User: What does the starting design look like, and how does it sit on the target?

Expert: It is a 91-residue minibinder against a protein of the polyketide cyclase / dehydrase and lipid transport family, from the Terrabacteria group. The structures and outcomes here are all computed, with no experiment to confirm them.

The target, possibly one domain of the protein, is: MRTKTDIRFTVDAGPAHVLDVLAAIELLPEWSMYRDARVATRYENGRPRRVYVTADVLGSSDLQVLEYEWTDNRSSWQVVDSSRGIGGGGWFEVAEDPAGTRVWYHTELQSGLPLPGLLMKRTVQRWHETVAQNFVEFAESYPENEKFPSL

The starting binder is: MEDEDKELTEEEREFFEGYIKAMEGLVEKYEKMKAGGKELSGSTKKYIKVYIFGIEEMMEYLEEEYKDNEEGRKFVEALRELRKKLEELLQ

The predicted pose of the binder on its target:
């Protein structure tokens, strides 16, 4: 099975805060479907590079290694190893917005398990919509030293 | 007479068996958390609702495609029990 989702939303916080929340890998279980998460390696600038997670993917528990890449406006990851042969990746791309940060959340899922037709498409879409909702709530409640300083 | 002639594909069987086993493990994990005094977070409860939605979609598929198949009915019953346990976790 191969699915793609694209979800766009706004966070009432600055782009740097949004990226910092995304970089707080050990907090992934607070808002995402990852049950355990830890950073294995980092880039020289301190951003996570390789991350170990235990993921819930369509009800299946999977041990994964994620490889992150970072730009000034994007956090992206790729599944580079998976105990169940699950692949994929995605990104959160941020842009400044008068109401905070505009985010483009893109995901791709590749599963070795055959799935009935369109059966899982709606569930996968709803799953990622839930991730986005939980992220907004978490990021807006997470303490930061900088919120939109008088702009 | 041959009302059971449609069988699950090997791929479908592998999927439903794996999904049910995975969801049983997930339910057990959340049940242990609650038994240890840990409250399920609001975000976790939202994901549980998505799993319930997905289970209902799978039951509908199996009931429609495999209603006269014994294995299909077995999967529906297992999914129904999982749905019940997930709903109880939302209490």
């Amino acid at each position: 099975m191969r699915t793609k989702t694209d979800i766009r939303f706004t966070v009432d916080a600055g782009p740097a805060h949004v990226l910092d929340v995304l970089a707080a890998i050990e907090l992934l279980p607070e808002w995402s479907m990852y049950r355990d998460a830890r950073v294995a390696t980092r880039y020289e600038n301190g951003r996570p590079r390789r991350v170990y997670v235990t993921a819930d993917v369509l009800g299946s528990s999977d041990l994964q290694v994620l490889e992150y890449e970072w730009t000034d406006n994007r956090s992206s990851w790729q599944v580079v190893d998976s105990s169940r042969g699950i692949g994929g990746g995605g990104w959160f791309e941020v842009a400044e917005d008068p109401a905070g940060t505009r985010v483009w959340y893109h995901t791709e899922l590749q599963s070795g398990l055959p799935l009935p037709g369109l059966l899982m498409k709606r569930t996968v879409q709803r799953w990622h919509e839930t991730v986005a909702q939980n992220f907004v709530e978490f990021a807006e409640s997470y303490p930061e030293n900088e919120k939109f300083p008088s702009l | 007479m041959e009302d059971e002639d449609k069988e699950l594909t090997e791929e479908e069987r592998e999927f439903f068996e794996g999904y049910i086993k995975a969801m049983e493990g997930l339910v057990e994990k959340y049940e242990k958390m609650k038994a240890g005094g840990k409250e399920l977070s609001g975000s976790t409860k939202k994901y549980i609702k998505v799993y319930i939605f997905g289970i209902e979609e799978m039951m509908e598929y199996l009931e429609e495609e495999y209603k006269d198949n014994e294995e299909g009915r077995k999967f529906v019953e297992a999914l129904r029990e999982l749905r019940k346990k997930l709903e109880e976790l939302l209490q």

The binder's first helix lies against target loops, with E11 on P114, F15 on L115, Y19 on L58 and G59, and A22 on S60. Its second helix follows the target helix running through R122, W127 and N134. There the binder's Y47, V50 and F53 pack against the surface, while S43, K46 and E57 make polar contacts.

User: As a first step, would Y19D hurt how this binder sticks to the target?

Expert: Yes, it's predicted to hurt badly. Y19 rests on the target's L58 and G59, and with aspartate there the binder has no reliable pose. A short, charged side chain probably cannot cover this greasy patch as a ring does. The starting design stays.

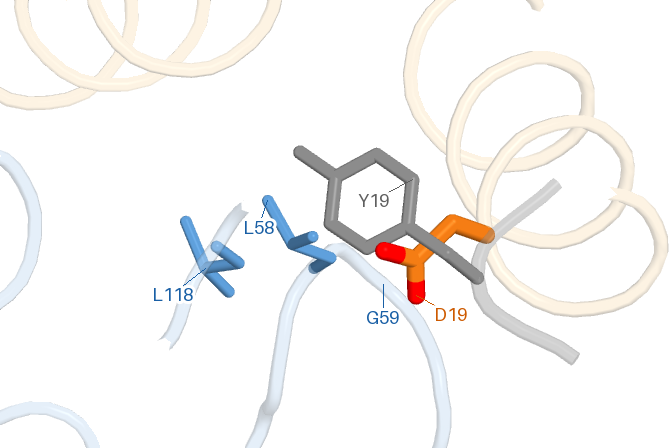
Y19D near the target's L58, G59 and L118, with the old side chain gray, the new one orange and target residues blue. Here and below, any dashes link polar atoms that lie close in one sampled model; the text counts only contacts that most of the models share.

User: What verdict would you give A22K with L26E for binding the target?

Expert: Unfavourable; predicted binding goes down. Position 22 trades packing on the target's S60 for a hydrogen bond to the G59 backbone, and position 26 loses its faint touch on R35 and D56. The pose shifts, costing K46 its salt bridge to the target's E137 and Y47 its backbone bond to W31. New contacts apparently fail to compensate. Neither change can be blamed alone, and both are dropped.

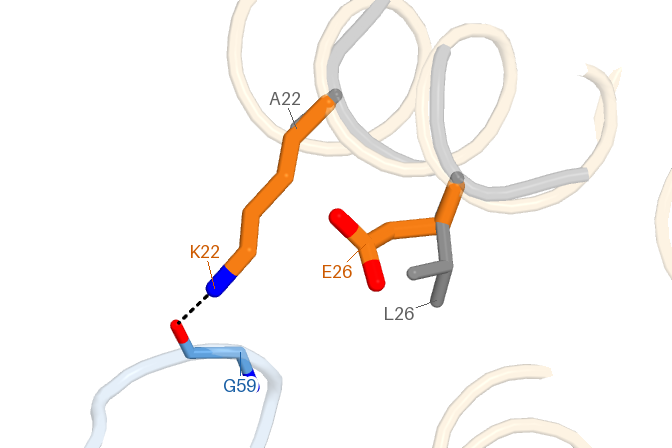
A22K and L26E with the target's G59, the old binder laid onto the new pose.

User: Does E57M make this a better binder?

Expert: No, a worse one in the prediction. E57 forms a salt bridge with the target's R122, whereas methionine packs on L119. Smaller packing contacts come and go elsewhere, but the likely cost is the lost charge pair. E57 stays.

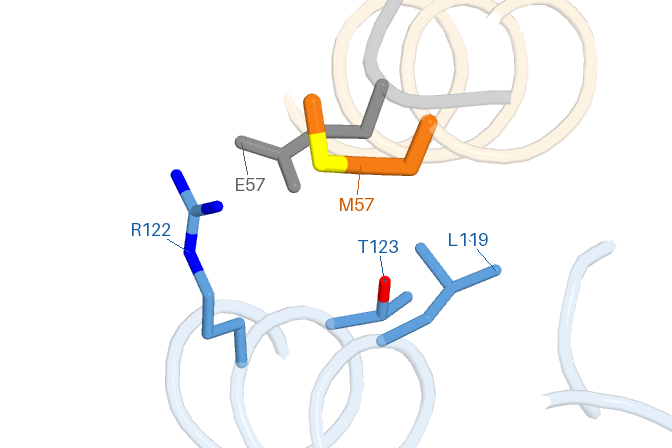
E57M beside the target's L119, R122 and T123.

User: Would S43L with E57F hurt binding?

Expert: Yes, the predicted loss is large, and no dependable pose remains. S43 hydrogen bonds to the target's E30 backbone and sits against N134, where leucine may be too bulky. Phenylalanine at 57 cannot form the R122 salt bridge either. Their shares can't be separated, and neither is kept.

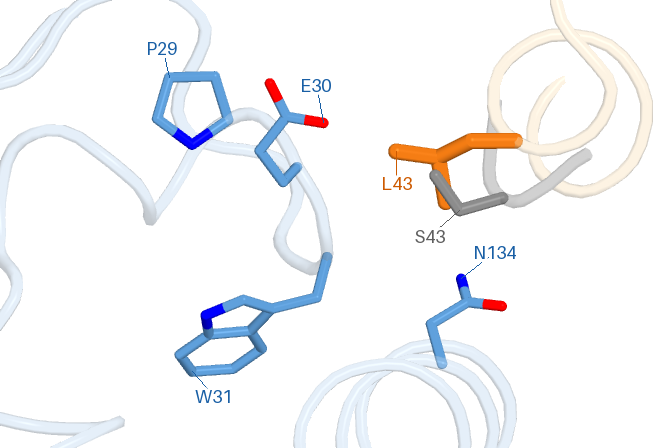
S43L among the target's P29, E30, W31 and N134.

User: How would you judge E11A, K46N and E71N together?

Expert: Favourable; predicted binding goes up. Alanine at 11 still packs on the target's P114. Asparagine at 46 keeps the hydrogen bond to the target's N134 but gives up the E137 salt bridge. Position 71, on the third helix, has no lasting target contact either way. These contacts don't explain the gain, and this step can't assign credit. All three changes enter the best design so far.

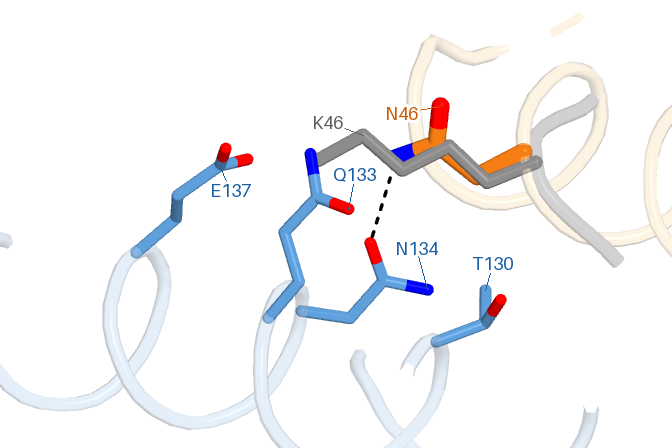
K46N with the target's T130, Q133, N134 and E137.

User: Do M23W and M58F improve on that?

Expert: No, the pair is predicted to bind worse. Both methionines only graze the target. Tryptophan now packs on its G59 and phenylalanine on its L115, L119 and M120, but the binder's F53 loses T123. The extra bulk may disturb how the helices seat. Both methionines stay.

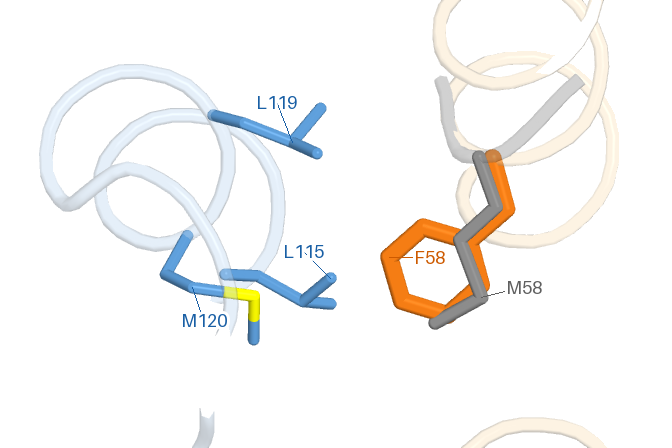
M58F next to the target's L115, L119 and M120.

User: Would A22F hurt how the binder sticks?

Expert: No, it should help, actually. Alanine touches the target's S60, while phenylalanine reaches D56 and G59. The binder's Y19 also picks up G59 as Y51 lets go of it. The ring plausibly covers surface that a methyl group leaves open. F22 is carried forward.

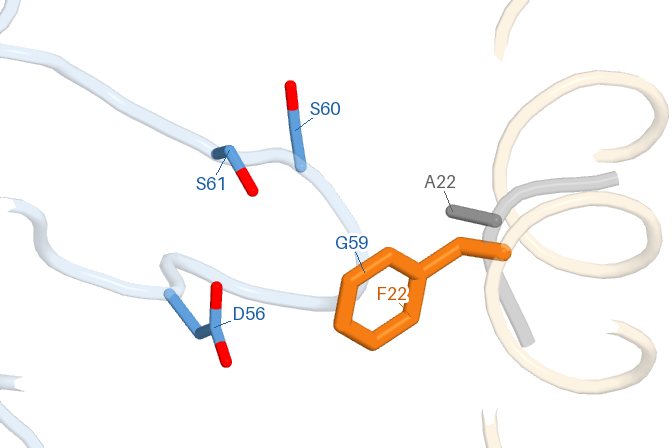
A22F with the target's D56, G59, S60 and S61.

User: What is your verdict on E12W?

Expert: Strongly unfavourable; predicted binding falls a long way. E12 packs on the target's P114. Tryptophan hydrogen bonds to that proline's backbone and packs on L115 and P116, but the binder's F15 loses P114 and Y47 loses a backbone bond to S32. Perhaps the large ring displaces its neighbours from the loop. It is dropped.

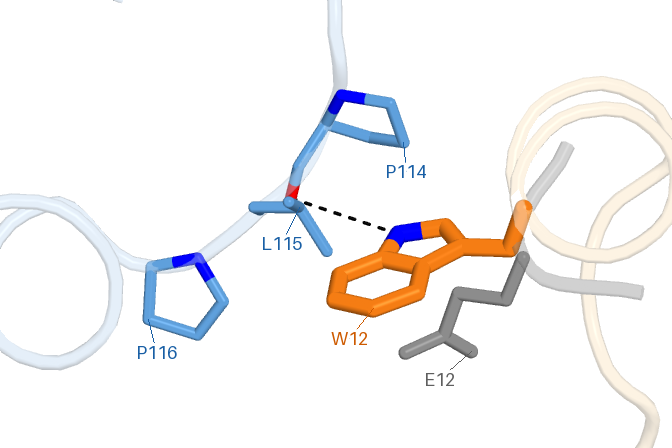
E12W alongside the target's P114, L115 and P116.

User: Does K29E make it a better binder?

Expert: No, it's predicted to be no different. The binder's K29 starts out near the target's R35, so reversing its charge might look useful. But in the current design neither lysine nor glutamate holds a steady contact there, which probably explains the indifference. K29 stays.

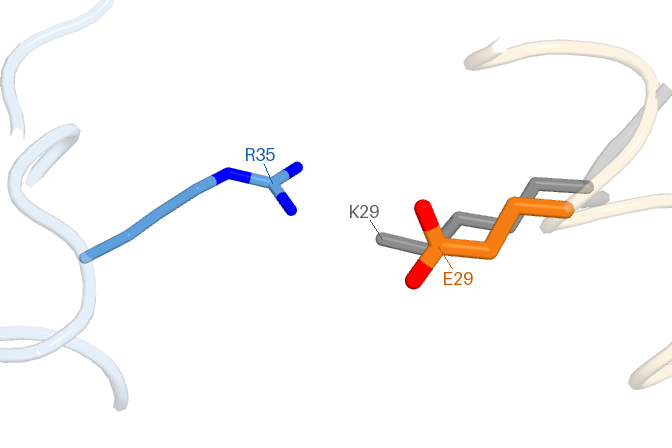
K29E and the target's R35.

User: Would F53Y hurt binding?

Expert: Yes, it's expected to hurt. F53 lies across the target's R122, T123 and R126, and tyrosine keeps only R126. Arginine's long side chain offers a packing surface as well as a charge, and the added hydroxyl seems to spoil the ring's fit there. F53 stays.

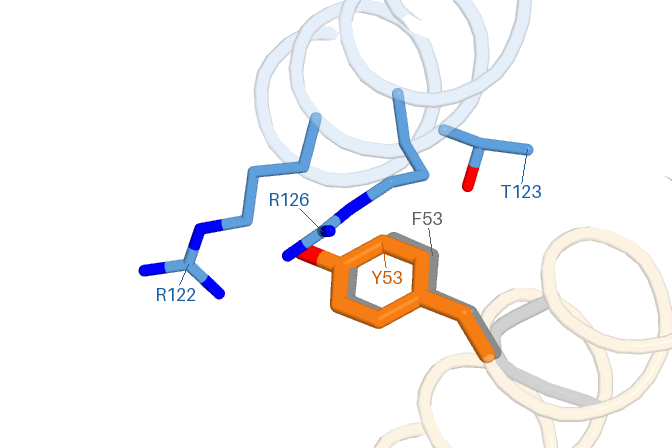
F53Y against the target's R122, T123 and R126.

User: What verdict would you give N46K, which puts the lysine back?

Expert: Unfavourable; computed binding drops. Lysine regains the salt bridge with the target's E137 but lacks asparagine's hydrogen bond to N134, and the binder's Y47 loses its S32 backbone bond. This isolates position 46 and suggests that asparagine contributed to the earlier gain. A short amide may suit this spot better than a long, flexible charge. N46 stays.

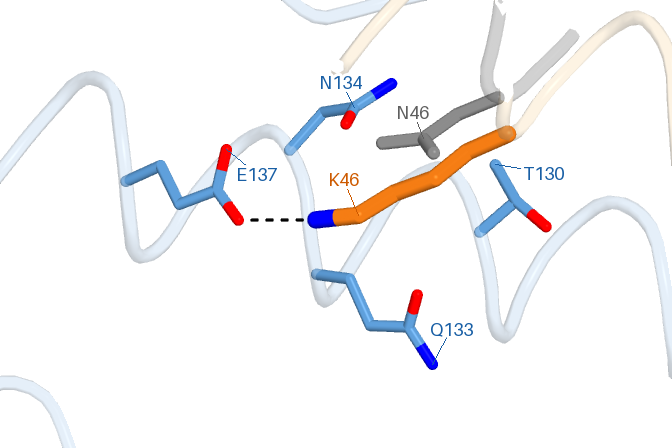
N46K with the target's T130, Q133, N134 and E137.

User: Is the binder better with Y51F?

Expert: No, it's predicted to be about the same. Either ring packs on the target's W127, so the hydroxyl seems dispensable. The binder's Y47 again loses its S32 bond, so that loss alone probably doesn't explain the earlier declines. Y51 stays.

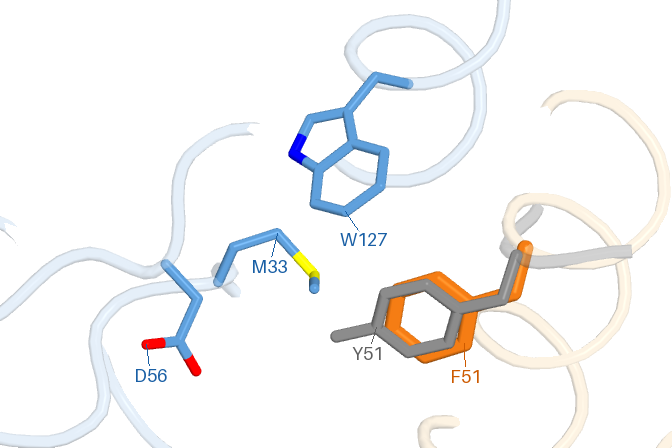
Y51F near the target's M33, D56 and W127.

User: Would E12Q hurt how it sticks?

Expert: No, it should help. Glutamine packs on the target's P114 just as glutamate does, so the contacts offer no explanation. One possibility is that removing the charge without adding bulk suits this nonpolar loop. Q12 joins the best design so far.

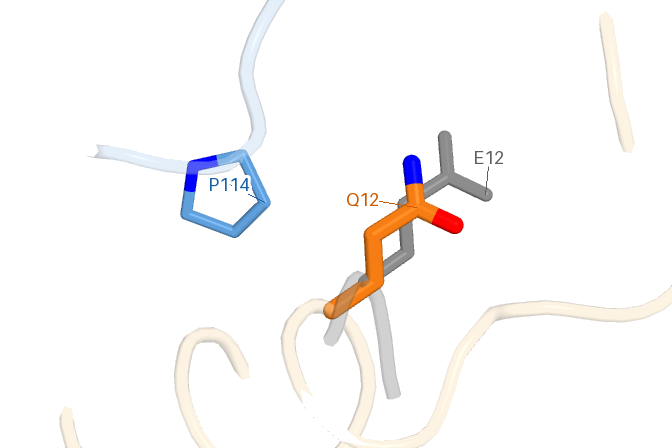
E12Q beside the target's P114.

User: What about F22Y, V50I and G54S for binding the target?

Expert: Very unfavourable; predicted binding drops sharply. Tyrosine keeps the packing on the target's D56 and G59 and adds a hydrogen bond to D56. Isoleucine adds R126 to valine's contacts with W127 and T130, and serine, like glycine, only brushes T123. Meanwhile the binder's F53 loses R122 and T123. Crowding along the second helix is possible, but no change is isolated. None is kept.

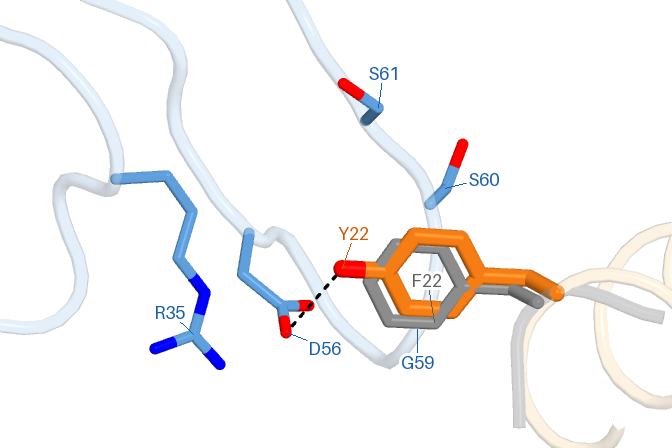
F22Y with the target's R35, D56, G59, S60 and S61.

User: Do Y47F and V50A make a better binder?

Expert: Yes, by the prediction they do. Phenylalanine gives up tyrosine's hydrogen bond to the target's W31 backbone and its packing on M33 and N134, but keeps W31, S32, T130 and V131 and gains W127. Alanine still touches W127 and T130, and the binder's S43 gains a backbone bond to N134. The two smaller side chains may let the helix settle better. Both are carried forward, with the credit undivided.

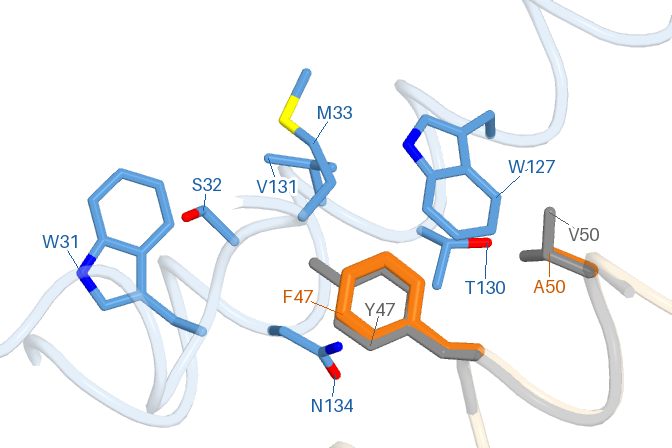
Y47F and V50A among the target's W31, S32, M33, W127, T130, V131 and N134.

User: Would F22Q with Y51H hurt binding?

Expert: No, likely no real effect on predicted binding. Glutamine keeps the target's G59 and S60 but not D56. Histidine stays on W127 without the hydrogen bond that Y51 makes to D56 in this design, and the binder's A50 loses T130. The D56 contacts therefore look optional, and position 22 may not need a ring. Neither change is kept.

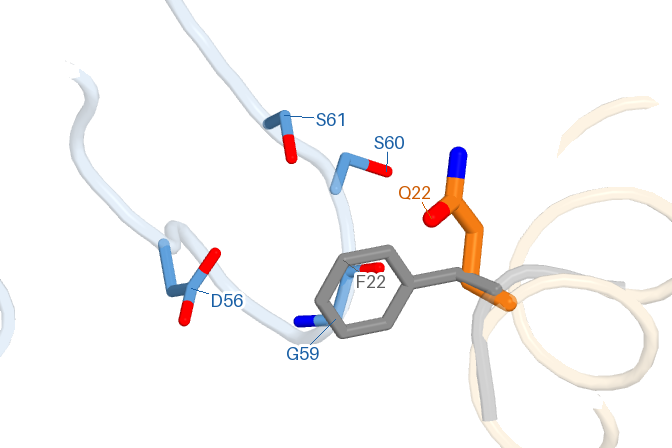
F22Q by the target's D56, G59, S60 and S61.

User: What verdict would you give F53W?

Expert: Unfavourable; modelled binding goes down. Tryptophan packs on the target's R122 and R126 just as phenylalanine does, and the binder's F15 gains L58, so the contacts don't account for it. Since tyrosine also fares worse, the site seems to prefer a plain, smaller ring. F53 stays.

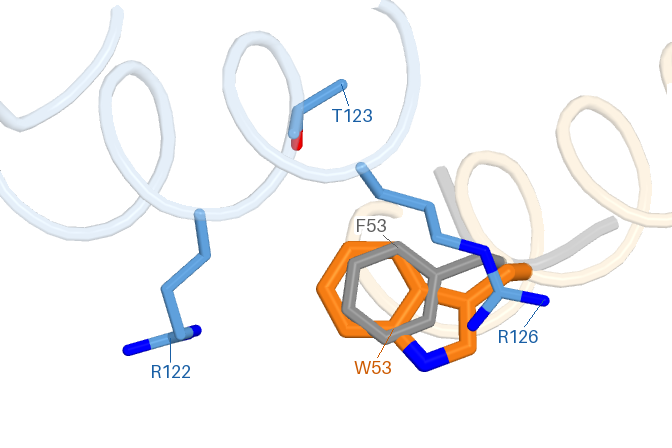
F53W against the target's R122, T123 and R126.

User: Do S43A and G54I make it a better binder?

Expert: No, predicted binding is about level. Alanine loses serine's side-chain hydrogen bonds to the target's E30 and N134 but keeps the backbone bond to N134. Isoleucine packs on the target's L58 and T123, where glycine hardly reaches. The binder's F15 also gains L58, and E57 gains T123. Gains and losses may cancel, or both may be small. Neither change is kept.

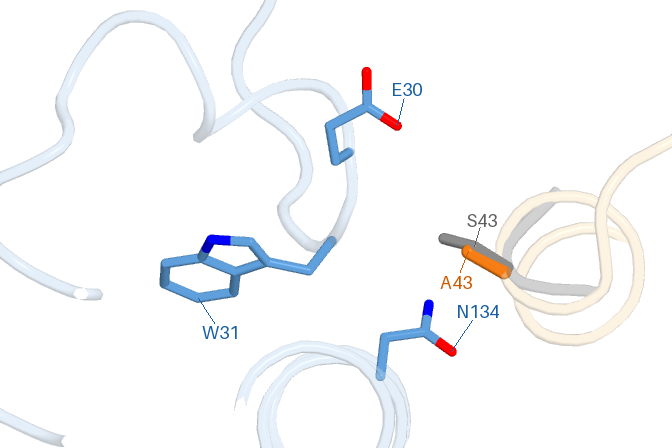
S43A with the target's E30, W31 and N134.

User: Which design comes out best overall?

Expert: The one carrying E11A, E12Q, A22F, K46N, Y47F, V50A and E71N. It is predicted to bind far better than the start, with a confidently modelled interface.

Its sequence is: MEDEDKELTEAQREFFEGYIKFMEGLVEKYEKMKAGGKELSGSTKNFIKAYIFGIEEMMEYLEEEYKDNENGRKFVEALRELRKKLEELLQ

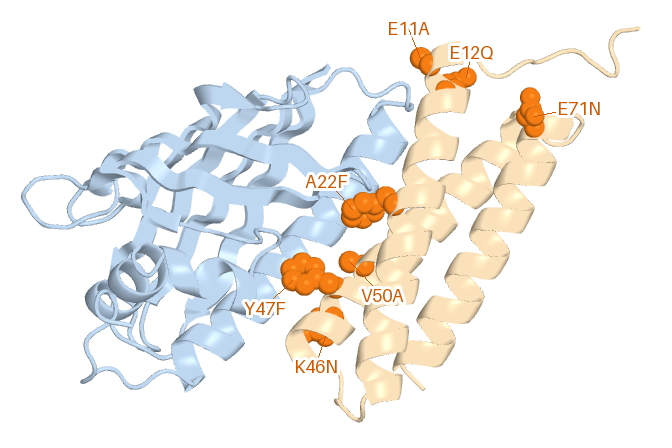
The final complex, with the target pale blue, the binder pale orange and side chains that differ from the start as orange spheres.

User: So what does this target want from a binder?

Expert: The predictions favor nonpolar packing from two helices, with polar contacts at either end of the second. On the binder's first helix, they favor Y19 over the target's L58 and G59, and a side chain that reaches further than alanine at 22, with phenylalanine the clearest case. Along the target's P114 loop, the best design has A11, a neutral Q12, and the rings of F15 and F16, which no step tests.

On the second helix, they favor F47 paired with a small A50 against the target's W127 and T130, and phenylalanine at 53 across R122 and R126. Asparagine at 46 bonds to the target's N134, with a small residue at 43 nearby, and glutamate at 57 pairs with R122. Position 51 tolerates different rings, and the charge at 29 seems to matter little.

They argue against aspartate at 19, tryptophan at 12, lysine at 46, larger rings at 53 and losing the acid at 57. Added bulk generally calls for caution, since several designs gain contacts here and are still predicted to bind worse.